# Reshaping a minibinder against MamA, step by step

A phenylalanine on a helix of the magnetosome protein MamA offers its aromatic ring as a docking point, and our 68-residue starting minibinder gathers nonpolar side chains around it.

Target sequence: MSSKPSDILDEVTLYAHYGLSVAKKLGMNMVDAFRAAFSVNDDIRQVYYRDKGISHAKAGRYSQAVMLLEQVYDADAFDVDVALHLGIAYVKTGAVDRGTELLERSLADAPDNVKVATVLGLTYVQVQKYDLAVPLLIKVAEANPINFNVRFRLGVALDNLGRFDEAIDSFKIALGLRPNEGKVHRAIAFSYEQMGRHEEALPHFKKANELDEGASV

Starting binder: MTKREILLEALKILTKLIYQHPKGSPEREALSAAFKAVFAELKPVRYEGDLNGPDGIDFEKAIDGTDD

All structures and binding outcomes here are computer predictions, not measurements. Each step mutates the parent sequence, meaning the best binder so far, and is judged against it. Mutated residues always belong to the binder.

## Step 1: Arg28→Tyr + Ile57→Leu

Arg28, in helix 2, forms a salt bridge with target Glu199, while loop residue Ile57 rests against target Leu122, Gln126 and Arg153. In this binder, the pair slightly boosts predicted binding, and the variant becomes the parent sequence.

Tyr28 hydrogen-bonds to target Glu199, and binder Lys23 takes over the salt bridge. Leu57 keeps most of the old contacts. The richer pairing around the glutamate may explain the gain, though neither mutation is tested alone.

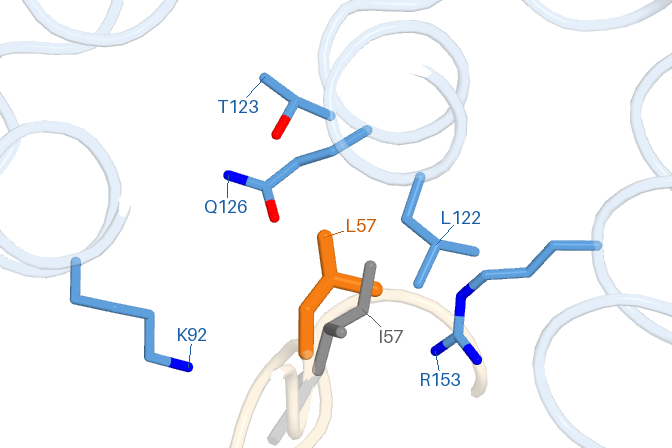
Ile57→Leu near target Lys92, Leu122 and Arg153, with the old side chain gray, the new one orange and target residues blue. Dashes in these pictures mark polar contacts in a single prediction; the text counts only contacts that most of the models share.

## Step 2: Thr15→Trp + Leu51→Arg

Thr15, in helix 1, lies against target Phe205 and Lys206; loop residue Leu51 meets target Arg153 and Val156. The variant is predicted to bind far worse and is dropped.

No reliable bound arrangement emerges. Tryptophan may be too bulky for its spot, and the new arginine may repel target Arg153.

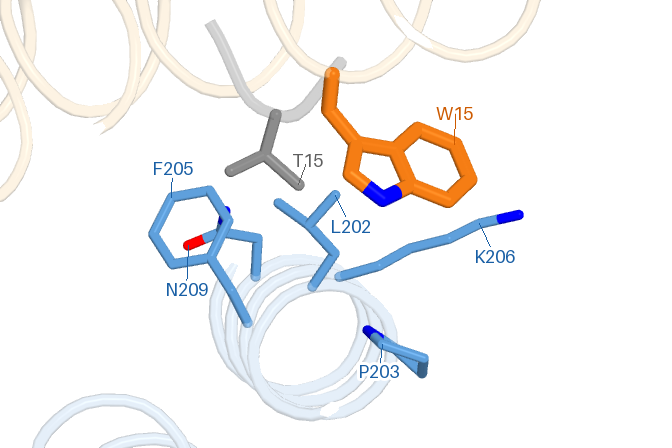
Thr15→Trp beside target Leu202, Phe205 and Lys206.

## Step 3: Leu8→Tyr + Leu42→Met

Leu8, in helix 1, grazes target Phe190, and Leu42, in helix 2, sits against it. Modelled engagement of the target wanes, so the parent sequence stays.

Both new side chains contact the ring, and Tyr8 also reaches target Arg186, but binder Tyr47 loses its hold on target Ala187 and Phe190. The newcomers may displace a more useful neighbour.

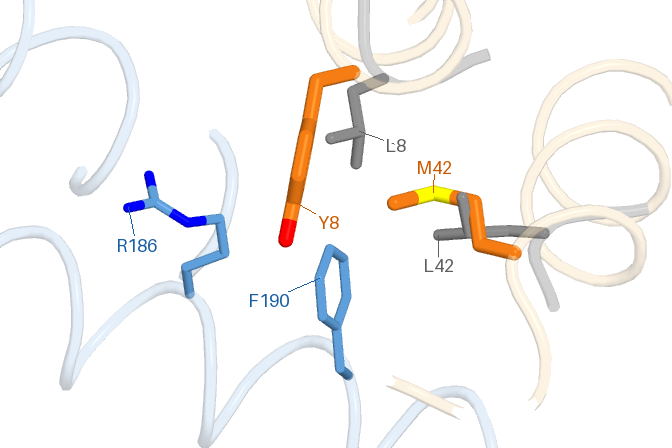
Leu8→Tyr + Leu42→Met with target Arg186 and Phe190.

## Step 4: Lys12→His + Thr15→Phe + Tyr47→Gln

In helix 1, Lys12 touches target Asn209 and Thr15 touches target Phe205 and Lys206; loop residue Tyr47 covers target Ala187 and Phe190. I'd call this trio a heavy loser for predicted binding, and it is discarded.

The binder shifts. Phe15 reaches target Leu202 while binder Ile18 loses it, His12 makes only faint contact, and Gln47 finds no lasting partner. Crowding at position 15 and the missing tyrosine ring are both plausible causes.

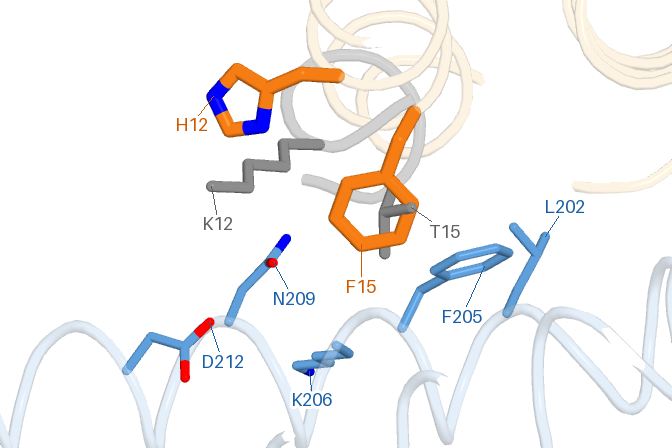
Thr15→Phe + Lys12→His near target Leu202, Phe205, Lys206 and Asn209.

## Step 5: Leu42→Val + Glu60→Asp + Ala62→Met

Leu42 contacts target Phe190. In helix 3, Glu60 leans on target Lys58, and the Ala62 backbone hydrogen-bonds to target Asn147. This set is flagged as looser than the parent sequence in the prediction and is left behind.

Val42 still meets the ring, but the binder moves, Asp60 and Met62 only skim the target, and the backbone bond disappears. Changing side-chain lengths may unseat helix 3.

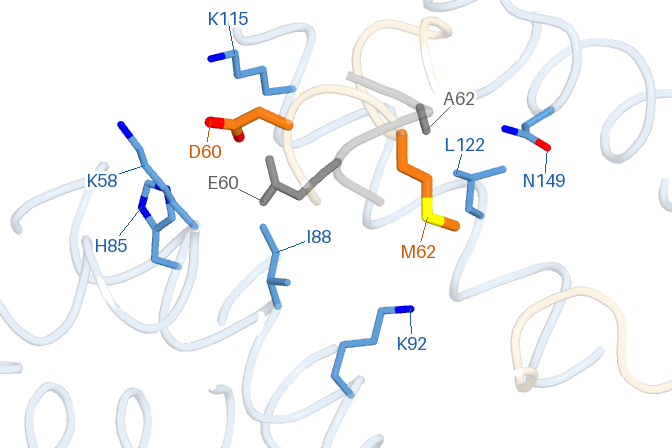
Ala62→Met + Glu60→Asp among target Lys58, His85, Lys92, Lys115 and Asn149.

## Step 6: Thr66→Val + Asp67→Glu

Neither of these tail residues has a stable partner on MamA. In this binder, mutating them does not appreciably alter predicted binding, and the parent sequence stands.

Val66 settles against target Val114 and Lys115, which Glu67 brushes, while binder Phe59 loses some packing. Gains and losses may cancel.

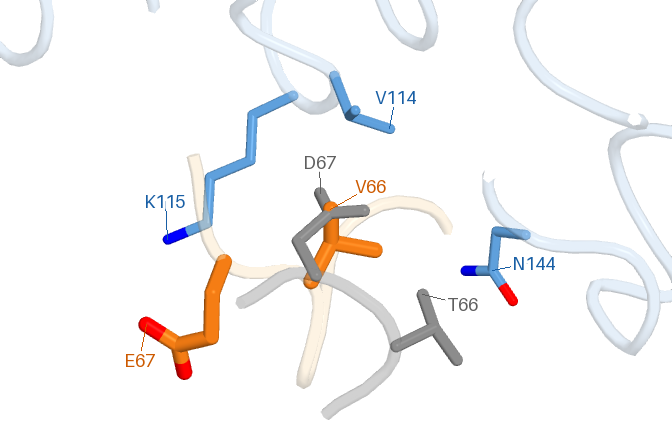
Thr66→Val + Asp67→Glu near target Val114 and Lys115, with the old binder laid onto the new pose.

## Step 7: Ile18→Val + Leu57→Gln + Thr66→His

Ile18, in helix 1, touches target Leu202, Leu57 touches target Leu122 and Arg153, and Thr66 is free. The variant is expected to bind worse and is not kept.

The shorter Val18 scarcely reaches its partner. Gln57 trades its packing for a hydrogen bond to target Lys92, and His66 stays unengaged. Reduced nonpolar contact at 18 or 57 is a likely cost.

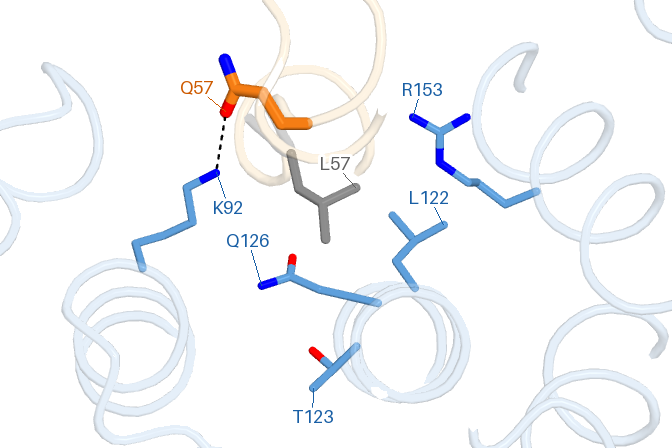
Leu57→Gln with target Lys92, Leu122 and Arg153.

## Step 8: Thr15→Gln + Phe39→Tyr + Tyr47→Gln

Thr15 meets target Phe205 and Lys206. Phe39, in helix 2, spans target Phe190, Glu193 and Gln194, and Tyr47 shares that phenylalanine. Computed engagement falls sharply, so the parent sequence is retained.

The binder cannot be placed with confidence, leaving no contacts to explain the fall. Like step 4, this step alters both Thr15 and Tyr47, so their effects remain entangled.

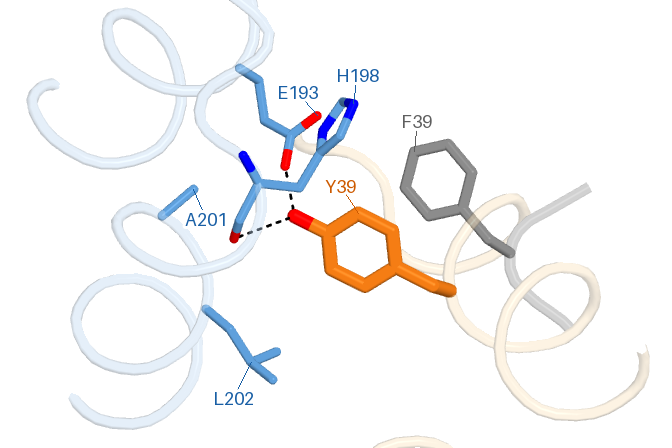
Phe39→Tyr near target Glu193, His198 and Leu202, with the old binder laid onto the new pose.

## Step 9: Thr15→Ile + Tyr28→Ser

Thr15 rests on target Phe205 and Lys206, and Tyr28 hydrogen-bonds to target Glu199. I'd call the pair neutral for predicted binding, and it is not adopted.

Ile15 preserves both contacts, while Ser28 lets go of the target. Isoleucine branches at its beta carbon as threonine does, unlike tryptophan, phenylalanine or glutamine. Position 15 may therefore depend more on a compact shape than on a hydroxyl.

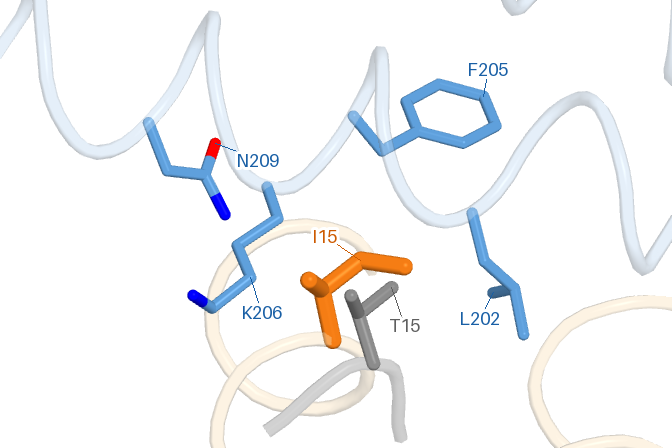
Thr15→Ile beside target Phe205 and Lys206.

## Step 10: Leu57→Pro + Asp67→Glu

Leu57 contacts target Leu122 and Arg153 and bonds through its backbone to target Lys92; Asp67 has no regular partner. The prediction flags this variant as probably indistinguishable from the parent sequence, which stays.

Pro57 gives up the leucine contact but keeps the other two. Glu67 gains a salt bridge to target Arg178. Exposed ion pairs compete with water, which may be why no net benefit appears.

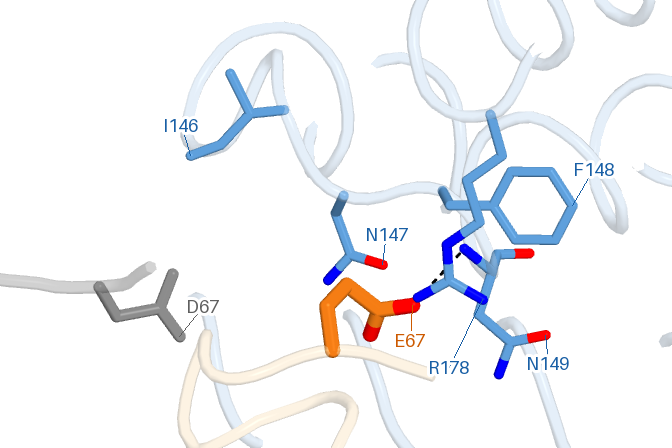
Asp67→Glu near target Asn147, Asn149 and Arg178, with the old binder laid onto the new pose.

## Step 11: Tyr19→Phe + Gly49→Ala

Tyr19, in helix 1, lies on target Leu202 and Lys206, while loop residue Gly49 makes no lasting contact. In this binder, the mutations leave modelled binding about the same and are set aside.

Although the binder shifts, Phe19 holds the same partners, suggesting that the hydroxyl is dispensable. Ala49 remains unengaged.

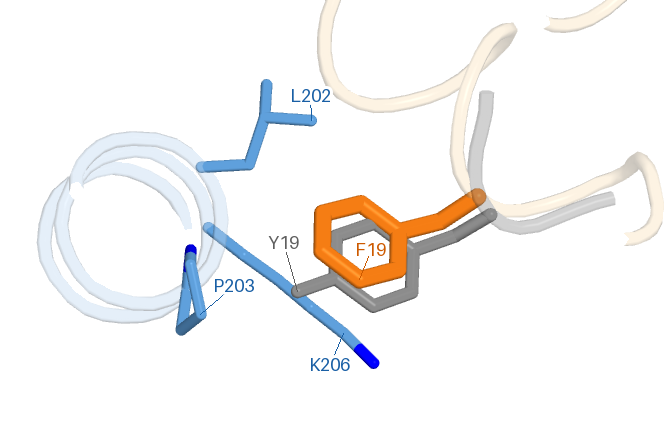
Tyr19→Phe with target Leu202, Pro203 and Lys206.

## Step 12: Leu57→Pro + Phe59→Ser

Leu57 engages target Lys92, Leu122 and Arg153. Phe59, in helix 3, occupies a largely nonpolar patch of target Ile88, Val91, Lys92, Val119 and Leu122. The variant is predicted to bind better and becomes the parent sequence.

Local contacts do not explain this: Pro57 only grazes target Val119, and Ser59 holds nothing steadily. The binder repositions, however, bringing its Phe35 onto target Leu202 and its Lys43 onto target Gln194. The benefit may come from this reseating.

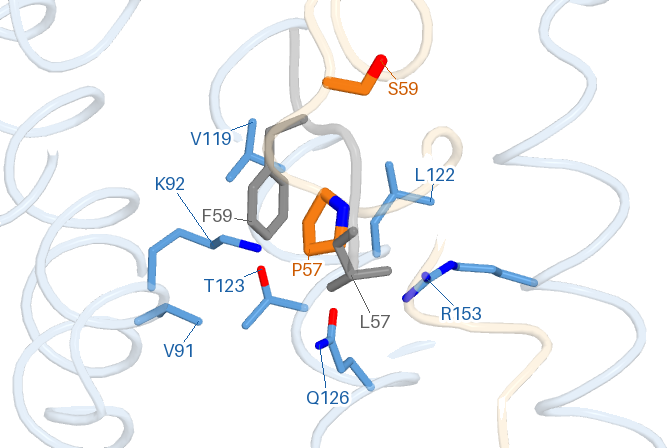
Leu57→Pro + Phe59→Ser near target Val91, Lys92, Val119 and Leu122.

## Step 13: Tyr19→Phe + Lys23→Glu

Tyr19 contacts target Leu202 and Lys206. Loop residue Lys23 touches target Glu199, now without a salt bridge. Predicted engagement persists essentially unchanged, as does the parent sequence.

Phe19 again keeps both partners. Glu23 hardly reaches the target glutamate, which may limit repulsion.

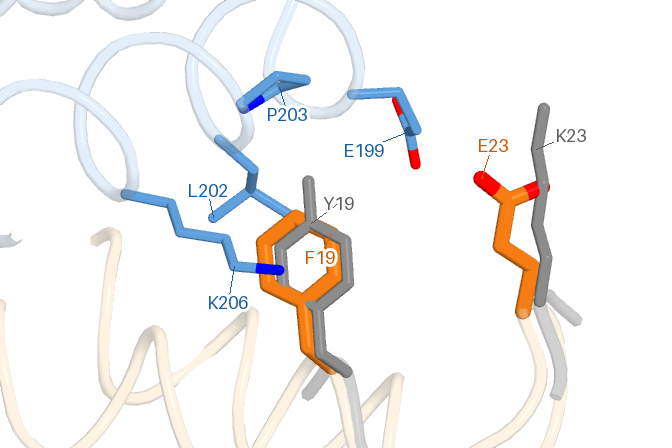
Tyr19→Phe + Lys23→Glu with target Glu199, Leu202 and Lys206.

## Step 14: Tyr19→Phe + Val45→Ile + Ser59→Phe

Tyr19 sits on target Leu202 and Lys206, while neither loop residue Val45 nor Ser59 has a stable contact. I'd call the trio a narrow winner for predicted binding, and it becomes the parent sequence.

Phe59 refills its nonpolar patch, Phe19 keeps its partners, and Ile45 stays free. Salt bridges form from binder Lys23 to target Glu199 and from binder Asp50 to target Arg186. The restored ring plausibly helps, but its share is not isolated.

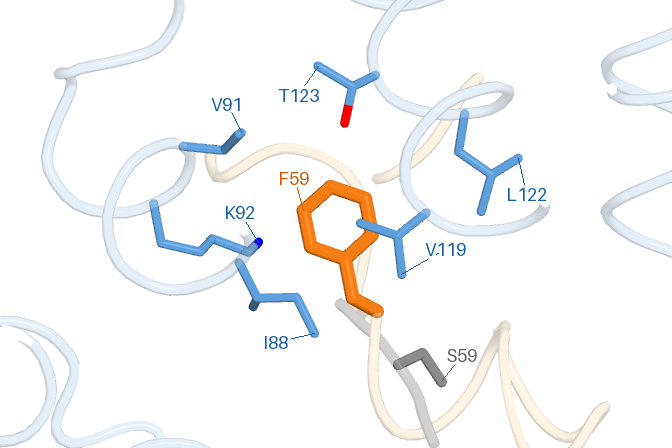
Ser59→Phe among target Ile88, Val91, Lys92, Val119 and Leu122.

## Step 15: Lys23→Glu + Asn52→Asp + Gly56→Ala

Among these loop residues, Lys23 pairs with target Glu199, Asn52 hydrogen-bonds to target Arg153, and Gly56 skims target Lys92 and Gln126. The set is flagged as level with the parent sequence in computed binding and is not carried forward.

Glu23 faces a like charge, Asp52 loses the bond, and Ala56 brushes target Arg153. Binder Tyr28 regains its hydrogen bond to target Glu199, perhaps compensating.

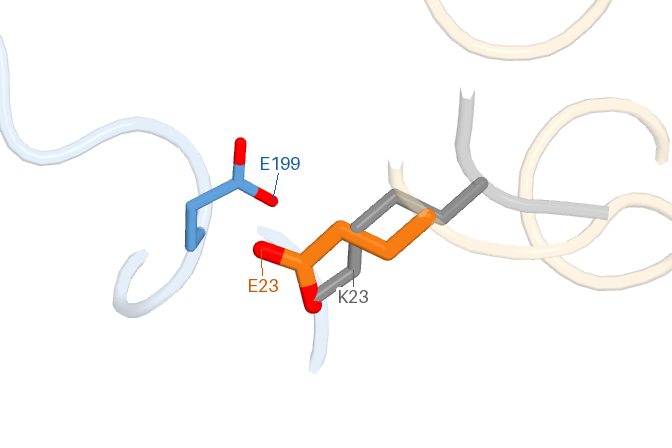
Lys23→Glu beside target Glu199.

## Step 16: Lys23→Glu + Pro57→Leu

Lys23 forms its salt bridge with target Glu199, and the Pro57 backbone bonds to target Lys92. In this binder, the pair makes no real difference to predicted binding, so the parent sequence stays.

Glu23 again sits near a like charge. Leu57 keeps the backbone bond and adds packing against target Lys92 and Gln126. Either the effects offset each other or both are small.

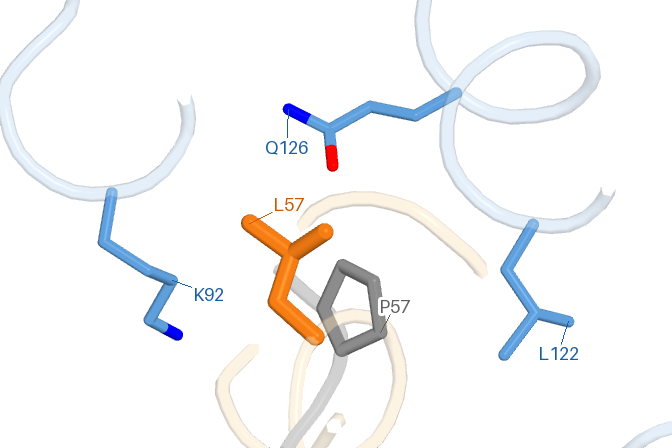
Pro57→Leu with target Lys92, Leu122 and Gln126.

## The resulting design

The best design comes from step 14 and carries Tyr19→Phe + Arg28→Tyr + Val45→Ile + Ile57→Pro, with Phe59 restored. It is predicted to bind far better than the starting binder, through a confidently modelled interface.

Final binder: MTKREILLEALKILTKLIFQHPKGSPEYEALSAAFKAVFAELKPIRYEGDLNGPDGPDFEKAIDGTDD

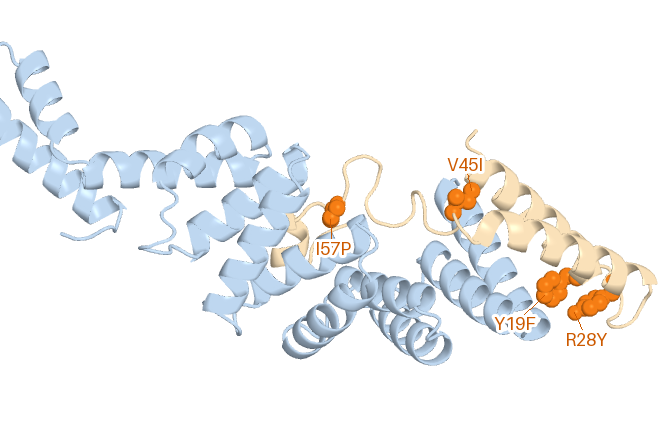
The whole final complex, with MamA pale blue, the binder pale orange and side chains that differ from the start as orange spheres.

## What MamA wants from a binder

The predictions favor a broad, mostly nonpolar face. Binder Leu11, Thr15, Ile18 and Phe19 cover target Leu202, Phe205 and Lys206, with binder Phe35 alongside. Position 15 appears to suit compact threonine or isoleucine, and position 19 accepts phenylalanine or tyrosine. Around target Phe190, the favored arrangement keeps binder Phe39, Leu42 and Tyr47.

Further along, binder Leu51 lies on target Phe152, Arg153 and Val156. Position 57 takes proline or leucine, with a backbone bond to target Lys92. Binder Phe59 fills the neighbouring nonpolar patch in the best design, although serine also fares well there alongside Pro57.

The predictions disfavor combinations that put an aromatic residue or glutamine at 15, glutamine at 47 or 57, or arginine at 51, as well as those that crowd target Phe190 or resize binder residues 60 and 62. Each warning comes from mutations made together. Changes in the tail or opposite target Glu199 have little net predicted effect, so preserving the packed face comes ahead of adding salt bridges at its edges.